# An antibody Fv against a LAGLIDADG homing endonuclease

The target was a LAGLIDADG domain-containing homing endonuclease from Liquorilactobacillus, possibly a single domain of it.

Target sequence: MGDWILNAKKRNQLLTVLKTLGALNVLKKDNSYDIYIVEKAFLKVMLIINFLGSIGAYFECCPVTNEKGNITVFHIIIHDYSSM

Starting heavy (HC) and light (LC) chains, each numbered sequentially: VH: QVQLVQSGAEVKKPGSSVKVSCKASGGSVSSFRISWVRQAPGQGLEWMGWILSLYGVDNYAQKFQGRVIITADESSNTAYMELNSLKSEDTAVYYCAKAAGFTFTGSTYSGVNPIDIWGQGTMVTVSS VL: DIVLTQTPLSLPVSLGDQASISCRSSQSLLHRFGSSRLHWYLQKPGQSPKLLIYKVSDRASGVPDRFSGSGSGTDFTLKISRVEAEDLGVYFCSQELPGWITTFGAGTKLELK

Modelled complex:
Amino acid sequence: MGDWILNAKKRNQLLTVLKTLGALNVLKKDNSYDIYIVEKAFLKVMLIINFLGSIGAYFECCPVTNEKGNITVFHIIIHDYSSM
Amino acid sequence: QVQLVQSGAEVKKPGSSVKVSCKASGGSVSSFRISWVRQAPGQGLEWMGWILSLYGVDNYAQKFQGRVIITADESSNTAYMELNSLKSEDTAVYYCAKAAGFTFTGSTYSGVNPIDIWGQGTMVTVSS
Amino acid sequence: DIVLTQTPLSLPVSLGDQASISCRSSQSLLHRFGSSRLHWYLQKPGQSPKLLIYKVSDRASGVPDRFSGSGSGTDFTLKISRVEAEDLGVYFCSQELPGWITTFGAGTKLELK
């Protein structure tokens, strides 16, 4: 067993915690789980990042900006590490 | 500075249970990923499981699934490991340990949190 | 499960010698987005293990620069450039992949001839 996301029990545990922290819509992609959090909900971003870092997940958090350079959305990408 | 202080040595009979405590100082036990690792006399290190109680998440080594219960008590700032149905081969020093914290540096995190602080160990001897 | 094989199991040295310890993983520890989660610990006689090297080559706080780690994929090495008496003990490698399960090598005892 290489990736905790591939274990259905552990995956459901992860998704439940993320929902509790404010990730209401987690989008499954081929090699990632993607979360979009509107800028005004930045506390939720910090809670999600703290959780992901504490469990040793590989993730990115990318701000999305408008034409004026203001952040409107945070895009969190949780990399699904399925066998190398 | 974070320290982990464990309960004293125990002598147990086969078939009984042991509950080892691990009191944290210099930080909240609930925010640490606390691992339990054992070492039989003259042997190597064997990971048993961990808890991250702030988020209600744990994981157990398959070998110990069903026999070990790892918990944390926030009011006493103490983690516990309970091992049931003891056998002579469970004779070992039991360590609690915490994973290092992480620093978020902008856009990417590598997912590396090595165990960095260990308790002093608790000898559990199982004999008839 | 990933198996870590350490060689040698016992390494007799004289003070001042260079020492080299090998850790081989049954599966590649390469990761696209981060460093391999391969760490080294030293357990001195009668003491708890102490973190020495993490992420293959990064020294933990307070670890002298005579300790260095290297390697990639399945093959990793810990080197001590000049062994001192305080370096004696058992060295363990460990891995966390994907960070939920930890395994340890069997250990290498560094001891005086």

All structures were predicted, and effects on binding were computed from them rather than measured.

## The light-chain loops

The first mutant was LC G34M + W100Y. LC Gly34, in CDR-L1, grazed target Tyr58, while LC Trp100, in CDR-L3, lay against target Lys10 and Ile55. The pair was predicted to be tolerated, with no clear gain, and was not kept. The methionine rested on target Tyr58 and the tyrosine on target Trp4 and Ile55, so another aromatic ring seemed workable here.

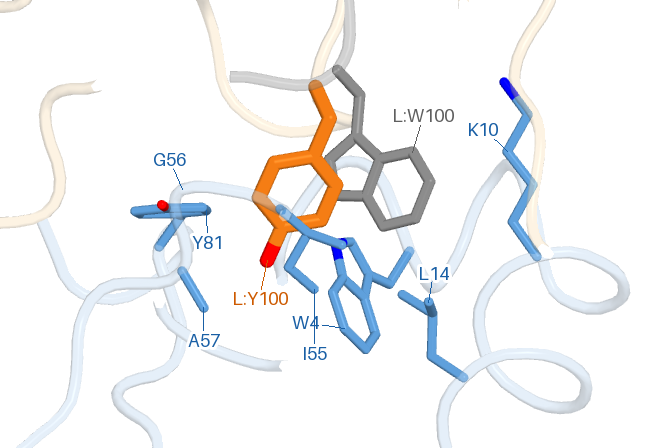
LC W100Y near target Trp4, Lys10 and Ile55, with the old side chain gray, the new one orange and target residues blue. In every panel, a dashed line is a polar contact in that particular model; the discussion ignores those that don't recur across predictions.

LC L97G removed a CDR-L3 side chain that only brushed target Gly2. This mutant was predicted to bind more tightly and became the current lead. The glycine made no lasting contact, but HC Leu52 now reached target Ile55. Losing a little-used side chain may have let the neighboring loops settle closer.

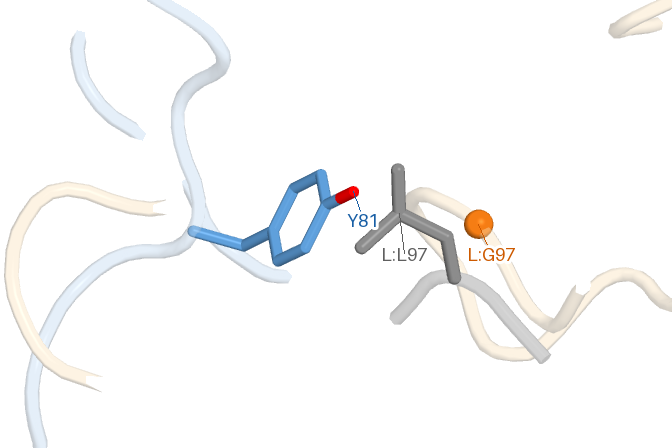
LC L97G with target Tyr81.

## Around target residues 49 to 55

HC R33T + L52V shortened two side chains. HC Arg33, in CDR-H1, touched target Ile55 and hydrogen-bonded to its backbone, and HC Leu52, in CDR-H2, covered target Ser54 and Ile55. The model rated the mutant less likely to bind than the current lead. The threonine bonded to the backbone of target Ser54 instead, and the valine touched only that serine. Although HC Trp50 picked up target Ile55, the shorter pair probably covered this hydrophobic residue less well.

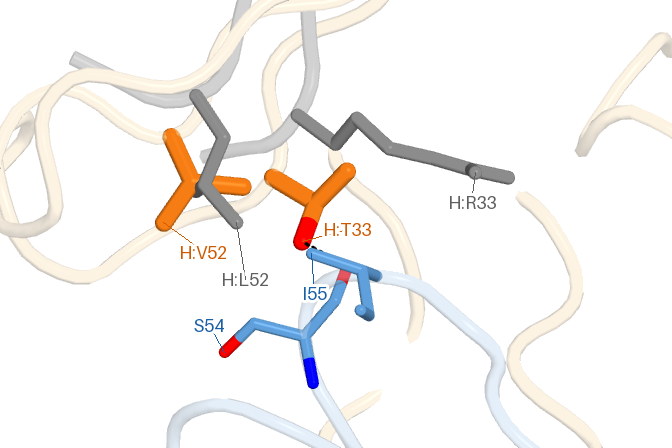
HC R33T + L52V with target Ser54 and Ile55.

HC F102G took away a CDR-H3 ring that sat on target Ile49, Asn50 and Gly53. Predicted binding weakened. The glycine held no contact, and HC Phe104 lost target Cys61, though HC Tyr109 gained a bond to the backbone of target Gly53. Removing this much bulk with nothing to compensate probably left the region loosely filled.

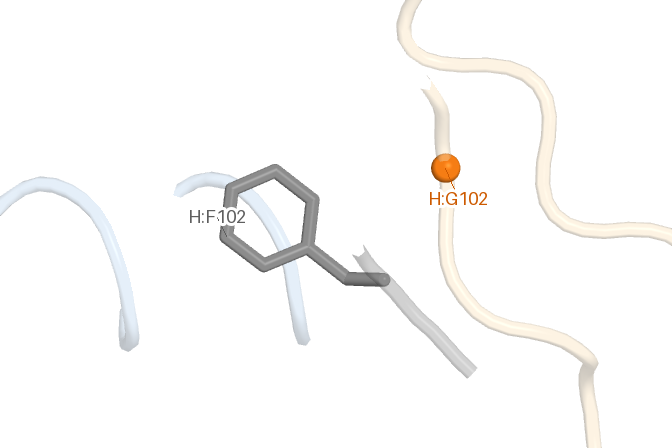
HC F102G, with the old binder laid onto the new pose and no target residue near enough to draw.

HC D58T + F102Y added a hydroxyl to that ring and replaced a CDR-H2 aspartate whose backbone bonded to target Lys10. The combination was predicted to be damaging. The tyrosine hydrogen-bonded to target Asn50 but left Ile49, and the threonine merely skimmed target Gln13. HC Tyr109 also lost its backbone pairing with target Phe59. One new bond apparently did not offset these losses.

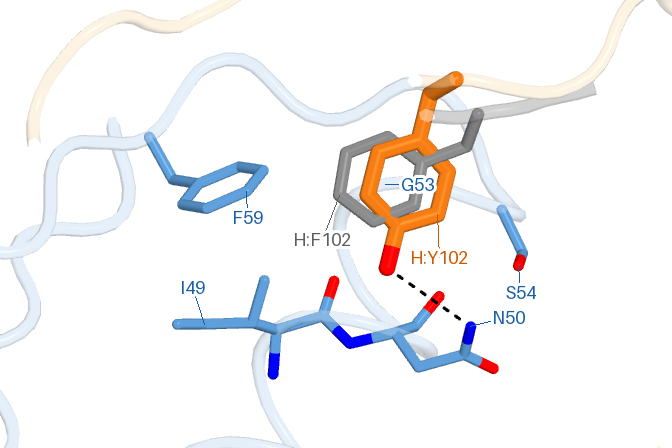
HC F102Y with target Ile49, Asn50, Gly53, Ser54 and Phe59.

HC L52G + LC R32N stripped the leucine from target Ser54 and Ile55 and changed a CDR-L1 arginine that lightly touched target Asn31 and Met84. The mutant was predicted to bind far more weakly. The asparagine settled against target Met84, while the glycine contacted nothing steadily and HC Tyr55 lost its bond to target Asn50. A gap beneath CDR-H2 was plausible, but either swap could have been responsible.

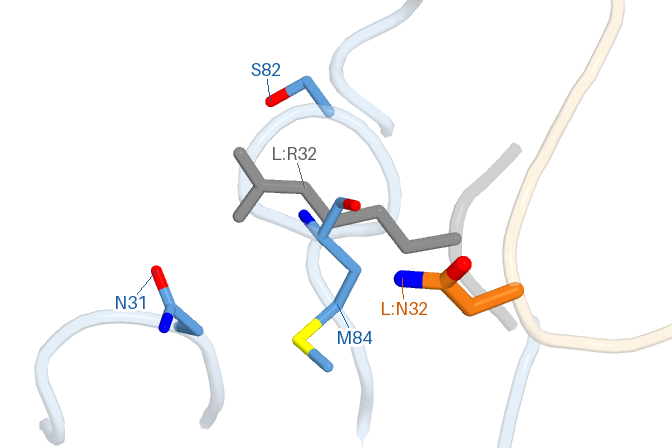
LC R32N with target Asn31, Ser82 and Met84.

## CDR-H2 and CDR-L3

HC G56L + LC W100F altered both loops. The backbone of HC Gly56 bonded to target Gln13. In the current lead, LC Trp100 touched target Trp4 and Ile55 and bonded to the Ile55 backbone. By the model, binding became much less likely. The pose shifted, the leucine only grazed target Gln13, and the phenylalanine lay over target Ser54, Ile55 and Gly56. Leucine may have strained a turn suited to glycine, and phenylalanine has no side-chain hydrogen-bond donor, but these costs could not be separated.

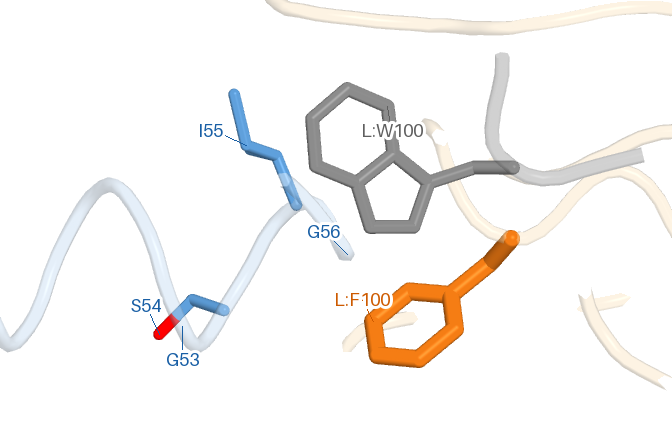
LC W100F with target Gly53, Ser54, Ile55 and Gly56, the old binder laid onto the new pose.

LC W100G removed the same tryptophan from target Trp4 and Ile55, with no accompanying swap. It was predicted to bind more weakly. The glycine scarcely reached target Ile55, and the pose moved again. HC Trp50 took up both target residues, but HC Arg33 and HC Asn113 lost their bonds to the backbone of target Ile55 and Gly53, respectively. A large ring here probably helped seat the whole Fv, consistent with the tolerated tyrosine.

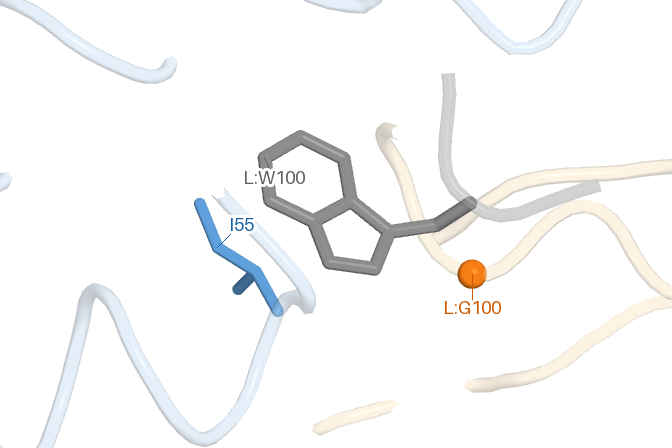
LC W100G with target Ile55, the old binder laid onto the new pose.

## The CDR-L1 rim

LC R32L replaced the arginine loosely touching target Asn31 and Met84. The swap was predicted to be severely damaging. Leucine found target Tyr81, but contacts vanished elsewhere: LC Ser35 with target Tyr58, HC Leu52 with target Ile55, and HC Asn113 with target Gly53. The arginine's own contacts did not explain so large an effect. Its charge or length may have mattered, which would also fit the asparagine mutant.

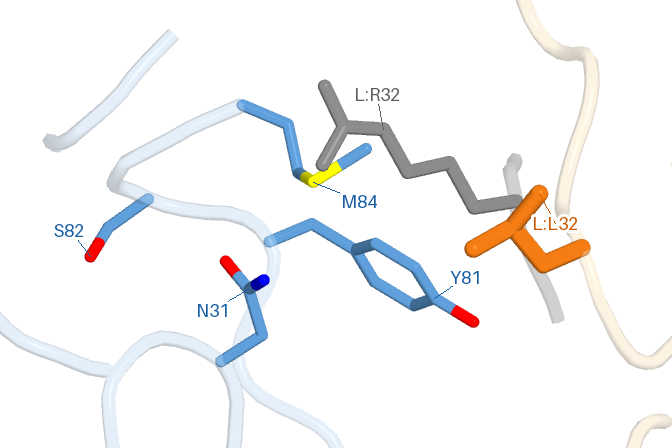
LC R32L with target Asn31, Tyr81, Ser82 and Met84.

LC S28T added a methyl group to a residue in glancing contact with target Ser83. It was predicted to be neutral, and the current lead stayed. The threonine made no persistent contact, suggesting that this position was too peripheral for a small change to matter.

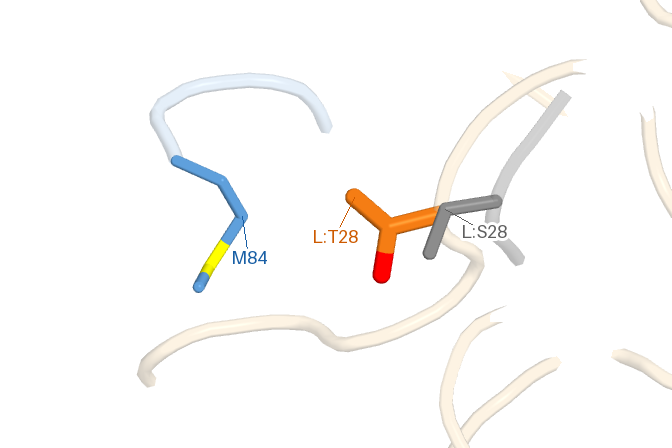
LC S28T with target Met84.

## CDR-H2 against the helices

HC Y55M + LC L30M introduced two methionines. HC Tyr55 nestled against target Val17, Leu21 and Phe51, with hydrogen bonds to target Asn50 and the Phe51 backbone. LC Leu30 just reached target Ser83 and Met84. The mutant was less likely to bind, by the model. HC Met55 kept the hydrophobic contacts but neither bond, while LC Met30 remained marginal. The missing tyrosine hydroxyl was the likelier cause, though the swaps were not isolated.

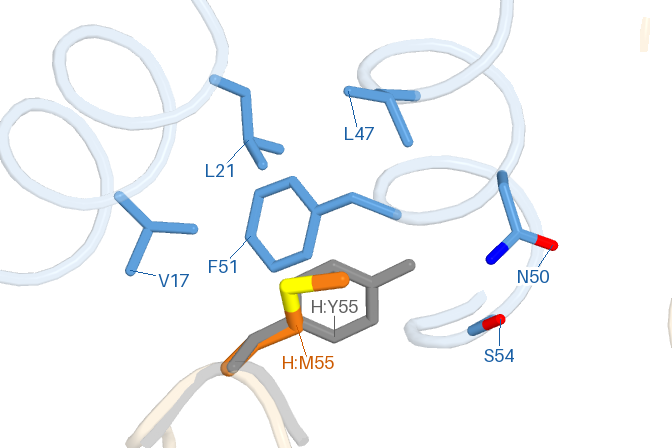
HC Y55M with target Val17, Leu21, Leu47, Asn50, Phe51 and Ser54.

HC D58T was then tried alone, replacing the aspartate whose backbone bonded to target Lys10. Predicted binding fell sharply. That bond survived, but HC Arg33 lost its bond to target Ile55 and LC Trp100 left target Trp4. The lysine probably favored a negative charge nearby. This swap could also account for the earlier decline with HC F102Y, so that tyrosine was not necessarily harmful.

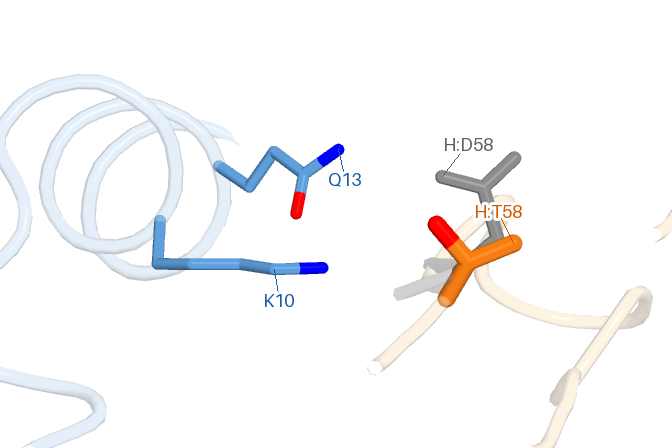
HC D58T with target Lys10 and Gln13.

HC Y55L put a branched aliphatic side chain in place of the ring that met target Val17, Leu21, Asn50 and Phe51. The model made binding far less likely. It could not place the mutant reliably, so no new contacts could be read. Like methionine, leucine lacks the hydroxyl, and it may also have been less able to adapt to the hydrophobic patch.

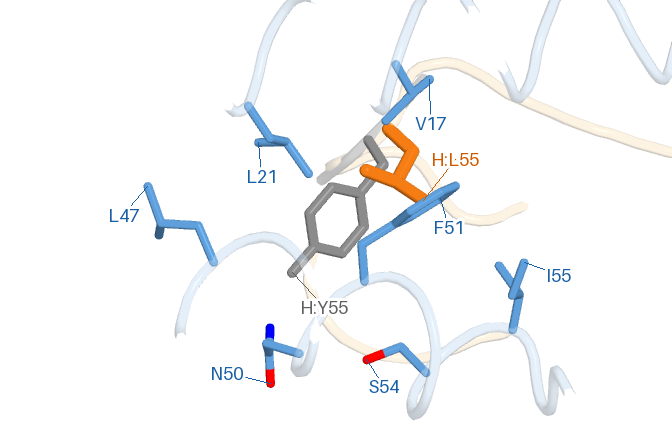
HC Y55L with target Val17, Leu21, Asn50, Phe51 and neighbors, the mutant laid onto the earlier design's pose.

## CDR-H3 and the target strand

HC G101L + F102G moved bulk one position along the loop. HC Gly101 had no stable contact, and HC Phe102 covered target Ile49, Asn50 and Gly53. The pair was predicted to be advantageous and became the current lead. The leucine brushed target Gly53 and Ser54, while the new glycine stayed clear. HC Phe104 again lost target Cys61, but HC Tyr109 bonded to the backbone of target Gly53, HC Trp50 reached target Ile55, and HC Asn113 met target Gly56. Since HC F102G alone had been unfavorable, the leucine made the difference on that background, perhaps by supporting the loop's shape.

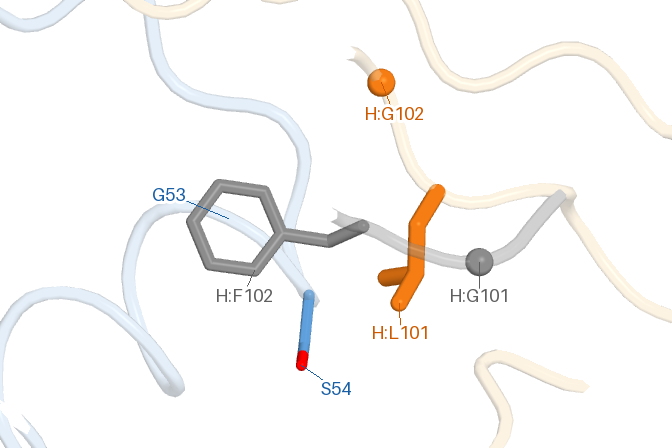
HC G101L + F102G with target Gly53 and Ser54, the old binder laid onto the new pose.

HC S107E + S110W enlarged two serines. HC Ser107 paired backbone to backbone with target Cys61, and HC Ser110 lightly contacted target Tyr58. This mutant was predicted to bind much more weakly than the current lead. The glutamate lost the pairing, and the tryptophan occupied target Phe59 while HC Tyr109 lost its hold on target Gly53 and its packing against Phe59. Crowding was one possibility, and repulsion between the glutamate and target Glu60 was another.

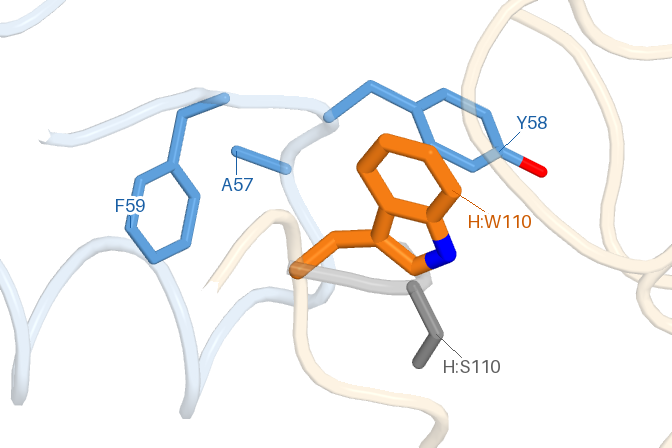
HC S110W with target Ala57, Tyr58 and Phe59.

## What the target wants

The best design carried LC L97G and HC G101L + F102G. It had a confidently modelled interface and was predicted to bind far more tightly than the start.

Its sequence: VH: QVQLVQSGAEVKKPGSSVKVSCKASGGSVSSFRISWVRQAPGQGLEWMGWILSLYGVDNYAQKFQGRVIITADESSNTAYMELNSLKSEDTAVYYCAKAALGTFTGSTYSGVNPIDIWGQGTMVTVSS VL: DIVLTQTPLSLPVSLGDQASISCRSSQSLLHRFGSSRLHWYLQKPGQSPKLLIYKVSDRASGVPDRFSGSGSGTDFTLKISRVEAEDLGVYFCSQEGPGWITTFGAGTKLELK

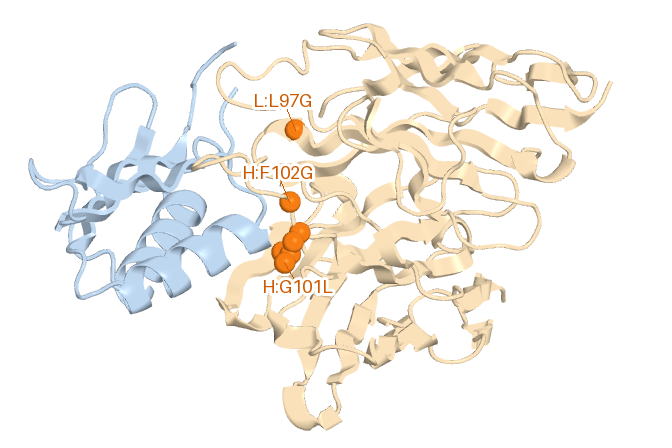
The whole final complex, with the target pale blue, the binder pale orange and side chains that differ from the start as orange spheres.

On the target's helices, the predictions favored tyrosine at HC 55, offering a ring to target Val17, Leu21 and Phe51 and a hydroxyl to target Asn50. They favored aspartate at HC 58, which formed a salt bridge with target Lys10 in the best design. Around target Ile55, they favored a large aromatic at LC 100, with tryptophan also bonding to the target backbone. Keeping HC Arg33, HC Leu52 and HC Gly56 was favored too, though these were changed only in pairs.

Along the target's strand, the preferred models paired the backbones of HC Ser107 and HC Tyr109 with target Cys61 and Phe59, while CDR-L1 surrounded target Tyr58. Arginine was favored at LC 32, glycine at LC 97, and glycine at HC 102 only alongside leucine at HC 101.

The predictions argued against aliphatic replacements for HC Tyr55, removing the charge at HC 58 or LC 32, emptying LC 100, and enlarging both CDR-H3 serines beside the strand.